Scientist: The target is a sterol-binding protein from Bacillota.

Target sequence: MPDLNRIFAELHQKLEAAPDRWKETEISCQFDLSGEGGGTYHLVLAGGRADVGPGAPDAPKVTLSMAADAFERMLGGQLNPTAAFMSGQLKIQGDMGMAMKLQGLLQ

Starting minibinder: SNEEAEEKLEELLETFEENMKKFFEAFIKEFGIDASDEDFKEQMLDQFKDALEEVVEEFKEKYPDAKDEEVDDEEDEAYANVKEILRNYANN

Co-folded model of the target and the binder:
Amino acid sequence: MPDLNRIFAELHQKLEAAPDRWKETEISCQFDLSGEGGGTYHLVLAGGRADVGPGAPDAPKVTLSMAADAFERMLGGQLNPTAAFMSGQLKIQGDMGMAMKLQGLLQ
Amino acid sequence: SNEEAEEKLEELLETFEENMKKFFEAFIKEFGIDASDEDFKEQMLDQFKDALEEVVEEFKEKYPDAKDEEVDDEEDEAYANVKEILRNYANN
Repeated sequence: MPDLNRIFAELHQKLEAAPDRWKETEISCQFDLSGEGGGTYHLVLAGGRADVGPGAPDAPKVTLSMAADAFERMLGGQLNPTAAFMSGQLKIQGDMGMAMKLQGLLQ
Repeated sequence: SNEEAEEKLEELLETFEENMKKFFEAFIKEFGIDASDEDFKEQMLDQFKDALEEVVEEFKEKYPDAKDEEVDDEEDEAYANVKEILRNYANN
């Protein structure tokens, strides 16, 4: 069972460790992660600040939906994000270009 | 069963092609890329080929009753379709 609070805290730390990669980037993303251990999470990049944690953001520009265990595999390098999208395991609603920028930042 | 596996493979590959088009169109729009750029199309084709191989490998693990030759034939056809779709973006 994935520990999403820990996973998103690690994502937040990764972003804070390399601010030059994203400090001029604006992203408002909601994660709807289903199944056991799932939940709703946000990742918002604005004004040179990163806000990452549980709960939905105000008016997300993009929403990413997938099973929580698949999300864990994707971040662990065991599921190719492009393959996940192509197969329908990852669903993207809203600004798909923003999702692509986010994928590049999280590599 | 092989018959169930064939139906699921067809559904999977249809989804793959639909999502590949969405991905490609979103990518060129977001990054301002010339869709007729041959180096870019080659890079995208390589990425889509890798994704297709992973999707099919996952399918084979989930449906071990599927006949390898039939799955490989469907994969080859799907890849040919991807190449044709990307080629059709050459008109601008």

Colleague: Every structure and binding outcome here is computed, and none is measured.

Scientist: The first trial is p.Phe23Leu, in the binder's helix 1, where Phe23 rests against the target's Phe85, Met86 and Met100. What happens?

Colleague: Predicted binding is greatly reduced. Leu23 keeps Phe85 and Met86 but misses Met100, and the binder's Glu30 loses its salt bridge to the target's Lys101. In this background, the ring's reach probably matters.

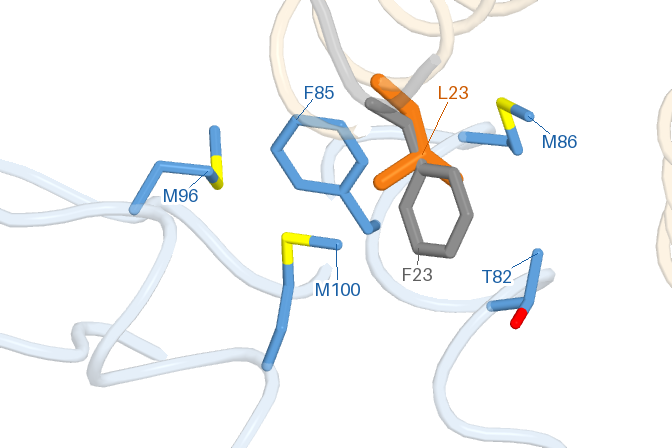
The binder's p.Phe23Leu near target Phe85, Met86 and Met100, with the old side chain gray, the new one orange and target residues blue. Only one of the repeated predictions is pictured each time, with dashes for its possible hydrogen bonds; only those that persist from model to model count as bonds in the text.

Scientist: What about p.Phe31Trp/p.Phe48Trp/p.Glu54Leu? The phenylalanines touch the target's Met100 and Met86 respectively, while Glu54 hydrogen-bonds to its Asn80 backbone.

Colleague: The calculation strongly disfavors it, finding no reliable placement. Larger rings may crowd the methionines, and leucine's side chain cannot hydrogen-bond, but these effects are inseparable.

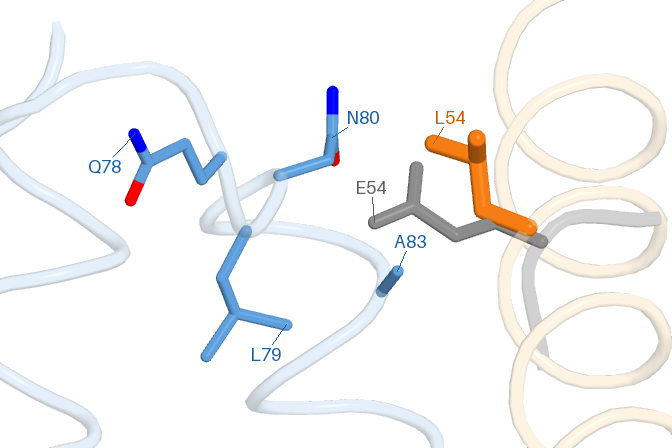
The p.Glu54Leu substitution near target Asn80 and Ala83.

Scientist: In helix 2, Gln47 only grazes the target's Thr82. How does p.Gln47Leu fare?

Colleague: It is superior by the score and becomes the running best. Leu47 settles against Thr82, whose methyl group plausibly suits a nonpolar neighbor.

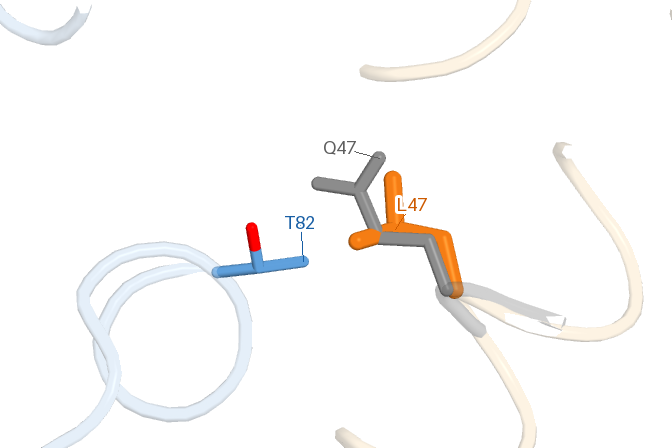
The p.Gln47Leu substitution beside target Thr82.

Scientist: Next is p.Phe27Arg/p.Phe48Gly/p.Ala51Tyr. The old residues meet the target's Met100, its Met86, and its Thr82 and Ala83, respectively.

Colleague: This is far inferior by the score, and its pose is uncertain. Removing two rings from the methionines while adding bulk at Ala51 may spoil the fit.

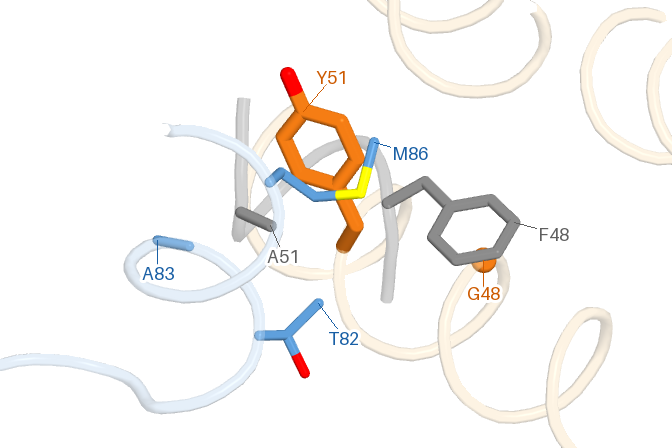
The p.Ala51Tyr/p.Phe48Gly substitutions near target Thr82, Ala83 and Met86.

Scientist: And p.Ala51Gly alone, removing the methyl group against the target's Thr82 and Ala83?

Colleague: Predicted binding is sharply reduced, with no dependable docking. Glycine probably leaves a gap and loosens helix 2.

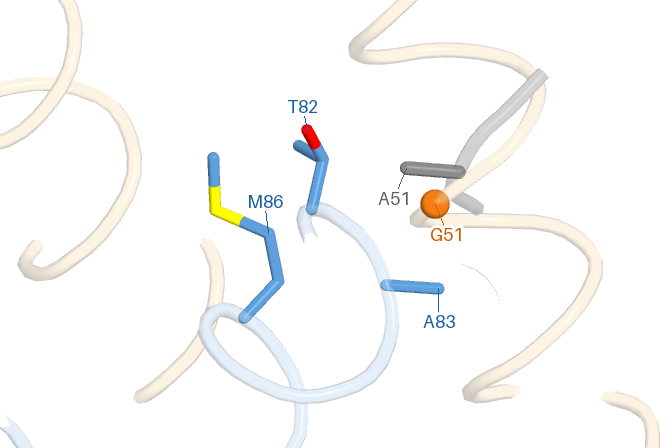
The p.Ala51Gly substitution near target Thr82 and Ala83.

Scientist: Consider p.Asn19Met/p.Glu30Lys/p.Leu47Gln. Asn19 hydrogen-bonds to the backbone of the target's Phe85 and Met86, Glu30 pairs with its Lys101, and Leu47 touches its Thr82.

Colleague: The set is heavily disfavored by the calculation and cannot be placed with confidence. It undoes the earlier gain, removes a hydrogen-bonding amide and risks repelling Lys101; any could contribute.

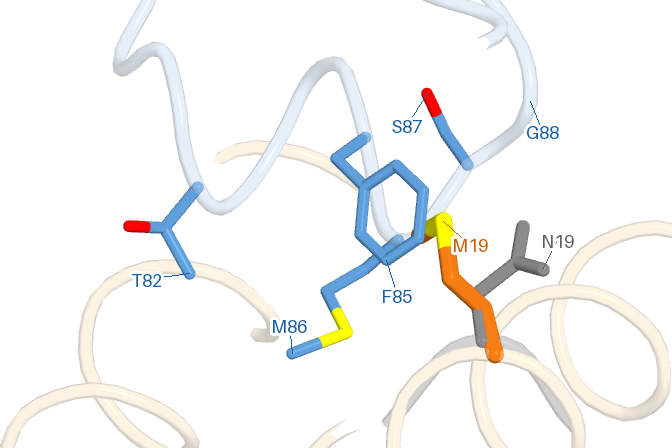
The p.Asn19Met variant laid onto the earlier design's pose, near target Phe85 and Met86.

Scientist: What of p.Leu12Gly/p.Phe48Tyr/p.Glu54Gln? Leu12 lies against the target's Ser87, Phe48 against its Met86, and Glu54 against its Asn80 and Ala83.

Colleague: By the score, it is much inferior. Tyr48 keeps Met86, and Gln54 bonds to the target's Gln78 and Asn80 backbone. However, Gly12 loses Ser87, and the binder's Val55 leaves Ala83 and Ser87, suggesting that lost packing outweighs the added bonding.

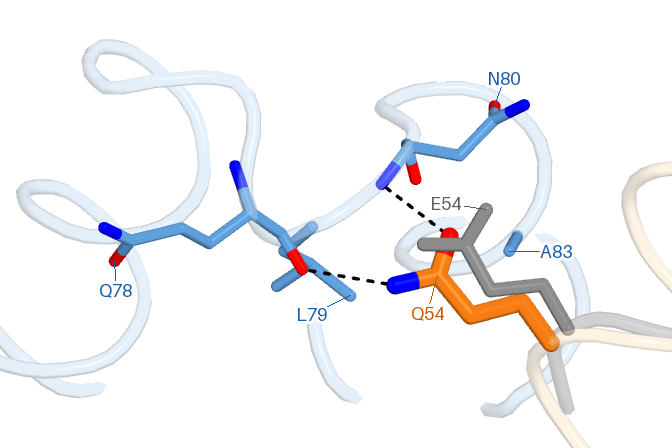
The p.Glu54Gln substitution near target Gln78, Leu79, Asn80 and Ala83.

Scientist: Then p.Phe16Ile/p.Phe23Val/p.Glu54Asn? Phe16 meets the target's Met86 through packing and a backbone hydrogen bond, Phe23 spans its Phe85, Met86, Met96 and Met100, and Glu54 bonds to its Asn80.

Colleague: Predicted binding is greatly reduced, and the arrangement is unclear. All three side chains shrink, and isoleucine and valine branch near the backbone, which may strain helix 1.

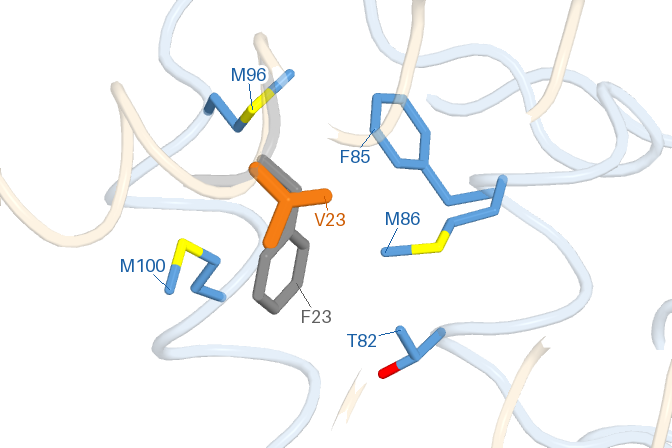
The p.Phe23Val substitution near target Phe85, Met86, Met96 and Met100.

Scientist: Val55 touches the target's Ala83 and Ser87. What does p.Val55Ile do?

Colleague: Predicted binding is essentially unchanged, so valine stays. Isoleucine also reaches the target's Met86, apparently fitting without adding much.

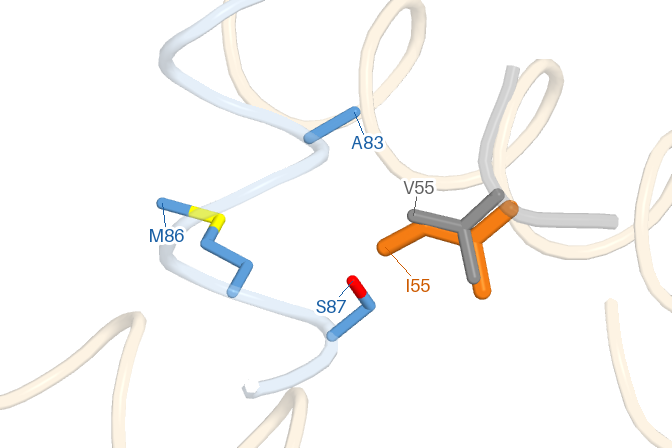
The p.Val55Ile substitution near target Ala83, Met86 and Ser87.

Scientist: How about p.Phe23Leu/p.Glu30Arg/p.Glu58Leu? Phe23 covers the target's hydrophobic patch, Glu30 pairs with its Lys101, and Glu58 pairs with its Arg73 and bonds to its Gln89.

Colleague: The calculation disfavors this by a wide margin. Leu23 misses Met96 and Met100, Arg30 reaches Met100 but sits near the like-charged Lys101, and Leu58 only brushes the target's Leu79 and Gln89. Lost charge pairing may compound the thinner packing.

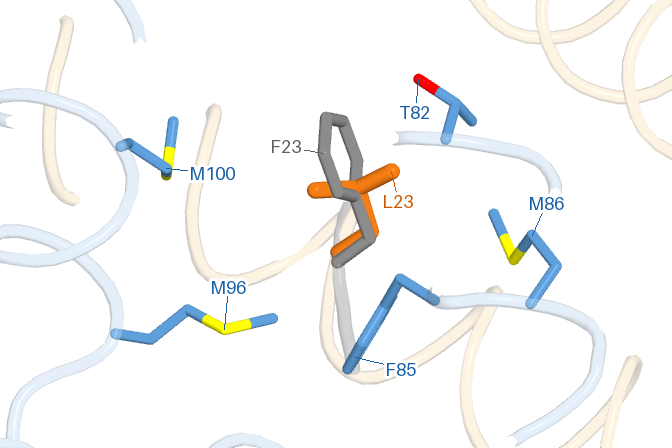
The p.Phe23Leu substitution near target Phe85, Met86, Met96 and Met100.

Scientist: Glu57, in helix 2, has no lasting target contact. And p.Glu57Ala?

Colleague: It is about level by the score and is not kept. Alanine makes no stable contact either, which probably explains the indifference.

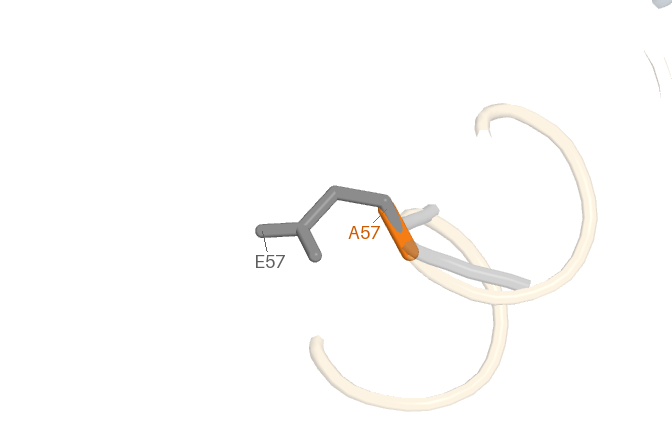
The p.Glu57Ala substitution, with no target residue close enough to draw.

Scientist: Take p.Leu12Asn/p.Ala26Phe/p.Glu54Gln. Leu12 contacts the target's Ser87, Ala26 its Met96 and Met100, and Glu54 its Asn80 and Ala83.

Colleague: It proves far inferior by the score, without a trustworthy pose. A ring may not fit where alanine nestles, though the other substitutions could be responsible.

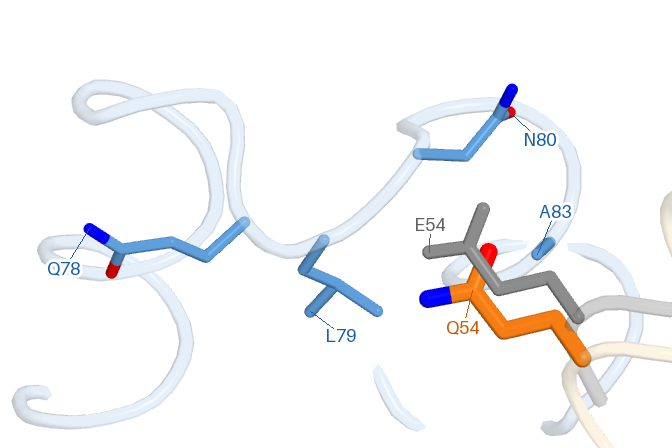
The p.Glu54Gln substitution near target Asn80 and Ala83.

Scientist: Now p.Phe23Thr/p.Glu30Lys/p.Phe48Val. Both rings touch the target's Met86, and Glu30 pairs with its Lys101.

Colleague: Predicted binding is severely reduced, leaving the placement in doubt. Less hydrophobic cover and a reversed charge are both plausible causes.

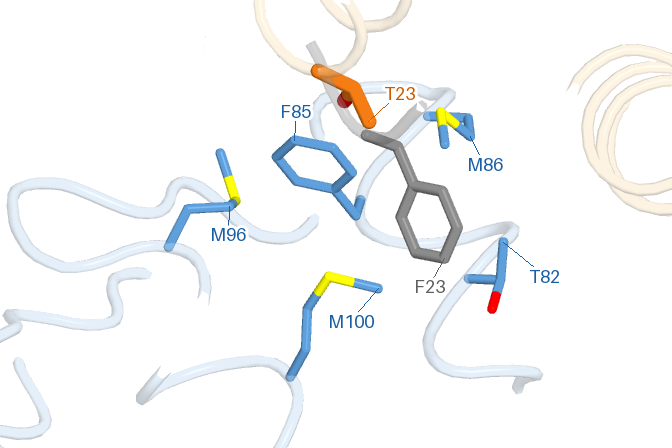
The p.Phe23Thr substitution near target Phe85, Met86 and Met100.

Scientist: What follows from p.Phe16Leu/p.Glu69Ser/p.Glu84Arg? Phe16 rests on the target's Met86, while both glutamates, in helix 3, lack persistent target contacts.

Colleague: The calculation strongly disfavors it and yields no convincing pose. Losing the ring is the natural suspect, but changes in helix 3 could affect the fold.

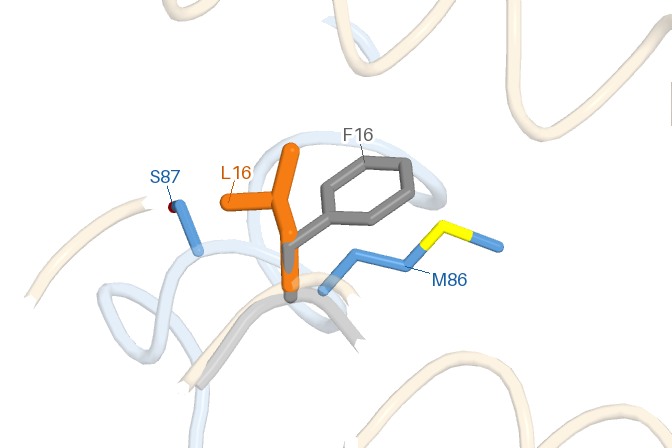
The p.Phe16Leu substitution near target Met86 and Ser87.

Scientist: Next is p.Lys22Arg/p.Phe27Tyr/p.Ala51Asn. Lys22 skims the target's Phe85 and Met96, Phe27 touches its Met100, and Ala51 its Thr82 and Ala83.

Colleague: Predicted binding is improved, and all three join the running best. Arg22 lies against Phe85 and Met96 and hydrogen-bonds to the target's Ile92 backbone, while Tyr27 keeps Met100. Asn51 bonds to the target's Asn80 and the Ala83 backbone, and the binder's Glu54 gains a bond to Asn80.

Together, these bonds may outweigh two losses: the binder's Leu47 leaves Thr82, and its Asn19 no longer bonds to the target's Met86.

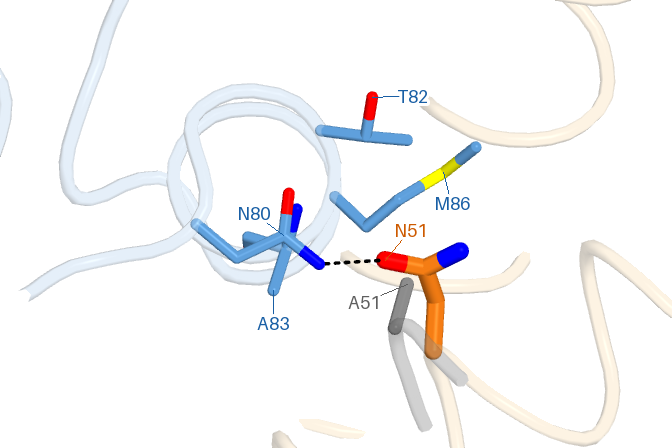
The p.Ala51Asn substitution near target Asn80, Thr82 and Ala83.

Scientist: And p.Phe23Leu/p.Val55Ile/p.Glu58Met? Phe23 spans the target's Phe85, Met86, Met96 and Met100, Val55 touches its Ala83 and Ser87, and Glu58 bonds to its Gln89.

Colleague: The calculation favors the combination, making it the running best. The binder's Ile55 and Asn51 both gain Met86, but Leu23 and Met58 touch the target only lightly, and Ala26 loses Met100.

The contacts don't fully explain this. Earlier, p.Phe23Leu alone was strongly disfavored and p.Val55Ile was neutral, so their effects may depend on the surrounding residues.

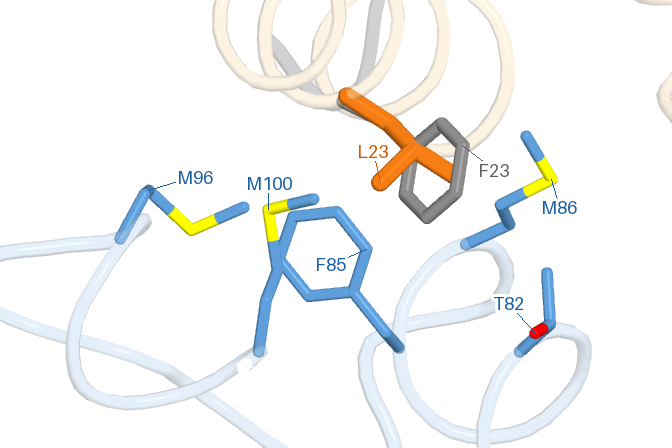
The p.Phe23Leu substitution near target Thr82, Phe85, Met86 and Met96.

Scientist: What about p.Glu14Ala/p.Tyr27Ile/p.Asp37Pro? Tyr27 touches the target's Met100; Glu14 in helix 1 and Asp37 in a loop have no regular target partner.

Colleague: It is far inferior by the score. Ile27 scarcely reaches Met100, and the binder's Glu54 loses packing against the target's Asn80, although Asn51 gains some against its Ala83. Ala14 and Pro37 remain uninvolved. The missing ring may matter, but proline could also reshape the loop.

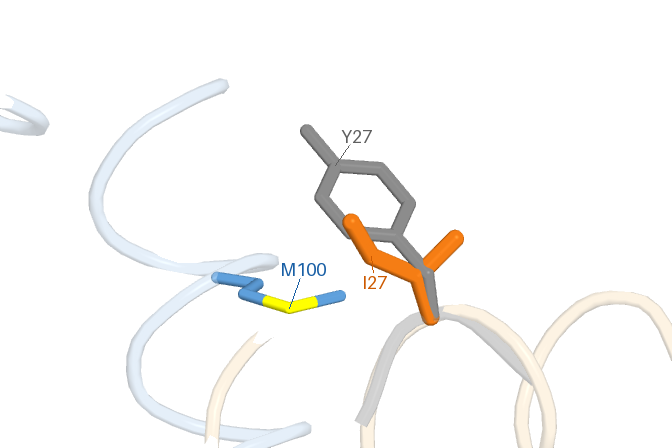
The p.Tyr27Ile substitution beside target Met100.

Scientist: Asn51 bonds to the target's Asn80 and Ala83 and touches its Thr82 and Met86. How does p.Asn51Gly compare?

Colleague: Predicted binding is greatly reduced. Gly51 only brushes Ala83 and Met86. The binder's Leu47 regains Thr82, but its Met20 loses Met86, Glu54 its bond to Asn80, and Ile55 its contact with Ala83. The side chain at 51 seems to steady the wider interface.

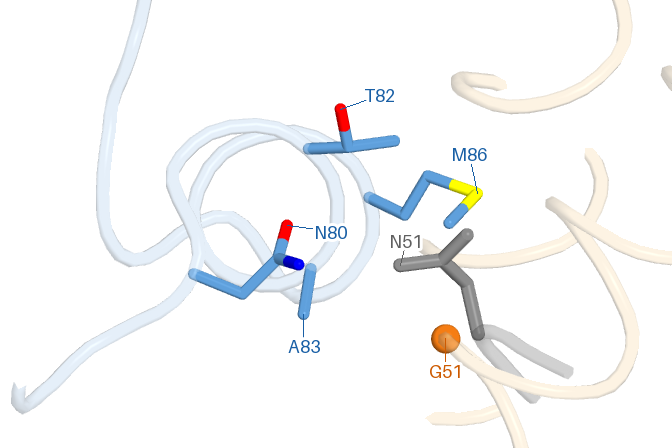
The p.Asn51Gly substitution near target Asn80, Thr82, Ala83 and Met86.

Scientist: Which design is best overall?

Colleague: The one carrying p.Lys22Arg/p.Phe23Leu/p.Phe27Tyr/p.Gln47Leu/p.Ala51Asn/p.Val55Ile/p.Glu58Met. It is far superior to the start by the score, with a confidently predicted interface.

Final sequence: SNEEAEEKLEELLETFEENMKRLFEAYIKEFGIDASDEDFKEQMLDLFKDNLEEIVEMFKEKYPDAKDEEVDDEEDEAYANVKEILRNYANN

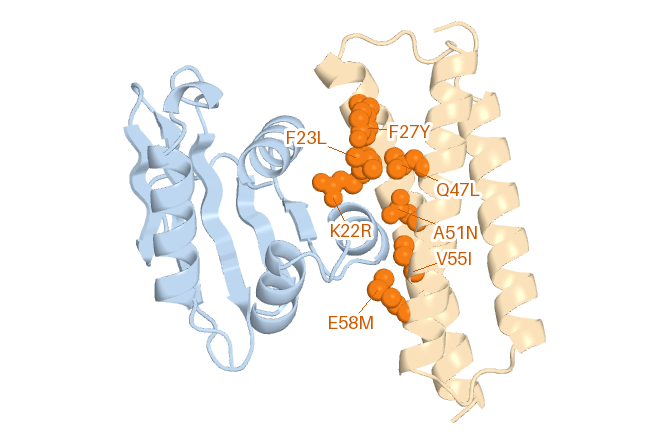
The final complex, with the target pale blue, the binder pale orange and side chains that differ from the start as orange spheres.

Scientist: So what does this target want from a binder?

Colleague: The predictions favor hydrophobic cover around the target's Met86, supplied by the binder's Phe16, Met20, Phe48 and Ile55, with Leu12 against the target's Ser87. Along the binder's helix 1, they favor a small residue at 26 against the target's Met96, an aromatic at 27 against its Met100, and an acid at 30 facing its Lys101.

Polar anchors complete the fit: the binder's Asn19 and Arg22 bond to the target's Phe85 and Ile92 backbone, and its Asn51 and Glu54 to the target's Asn80. Many of these preferences rest on grouped substitutions and remain tentative.

The clearest thing to avoid is glycine at binder position 51. The predictions also disfavor combinations that put positive charge at 30 or remove the rings at 16, 27 or 48. Leucine at 23 is favored only in the final combination, so judge it together with its neighbors.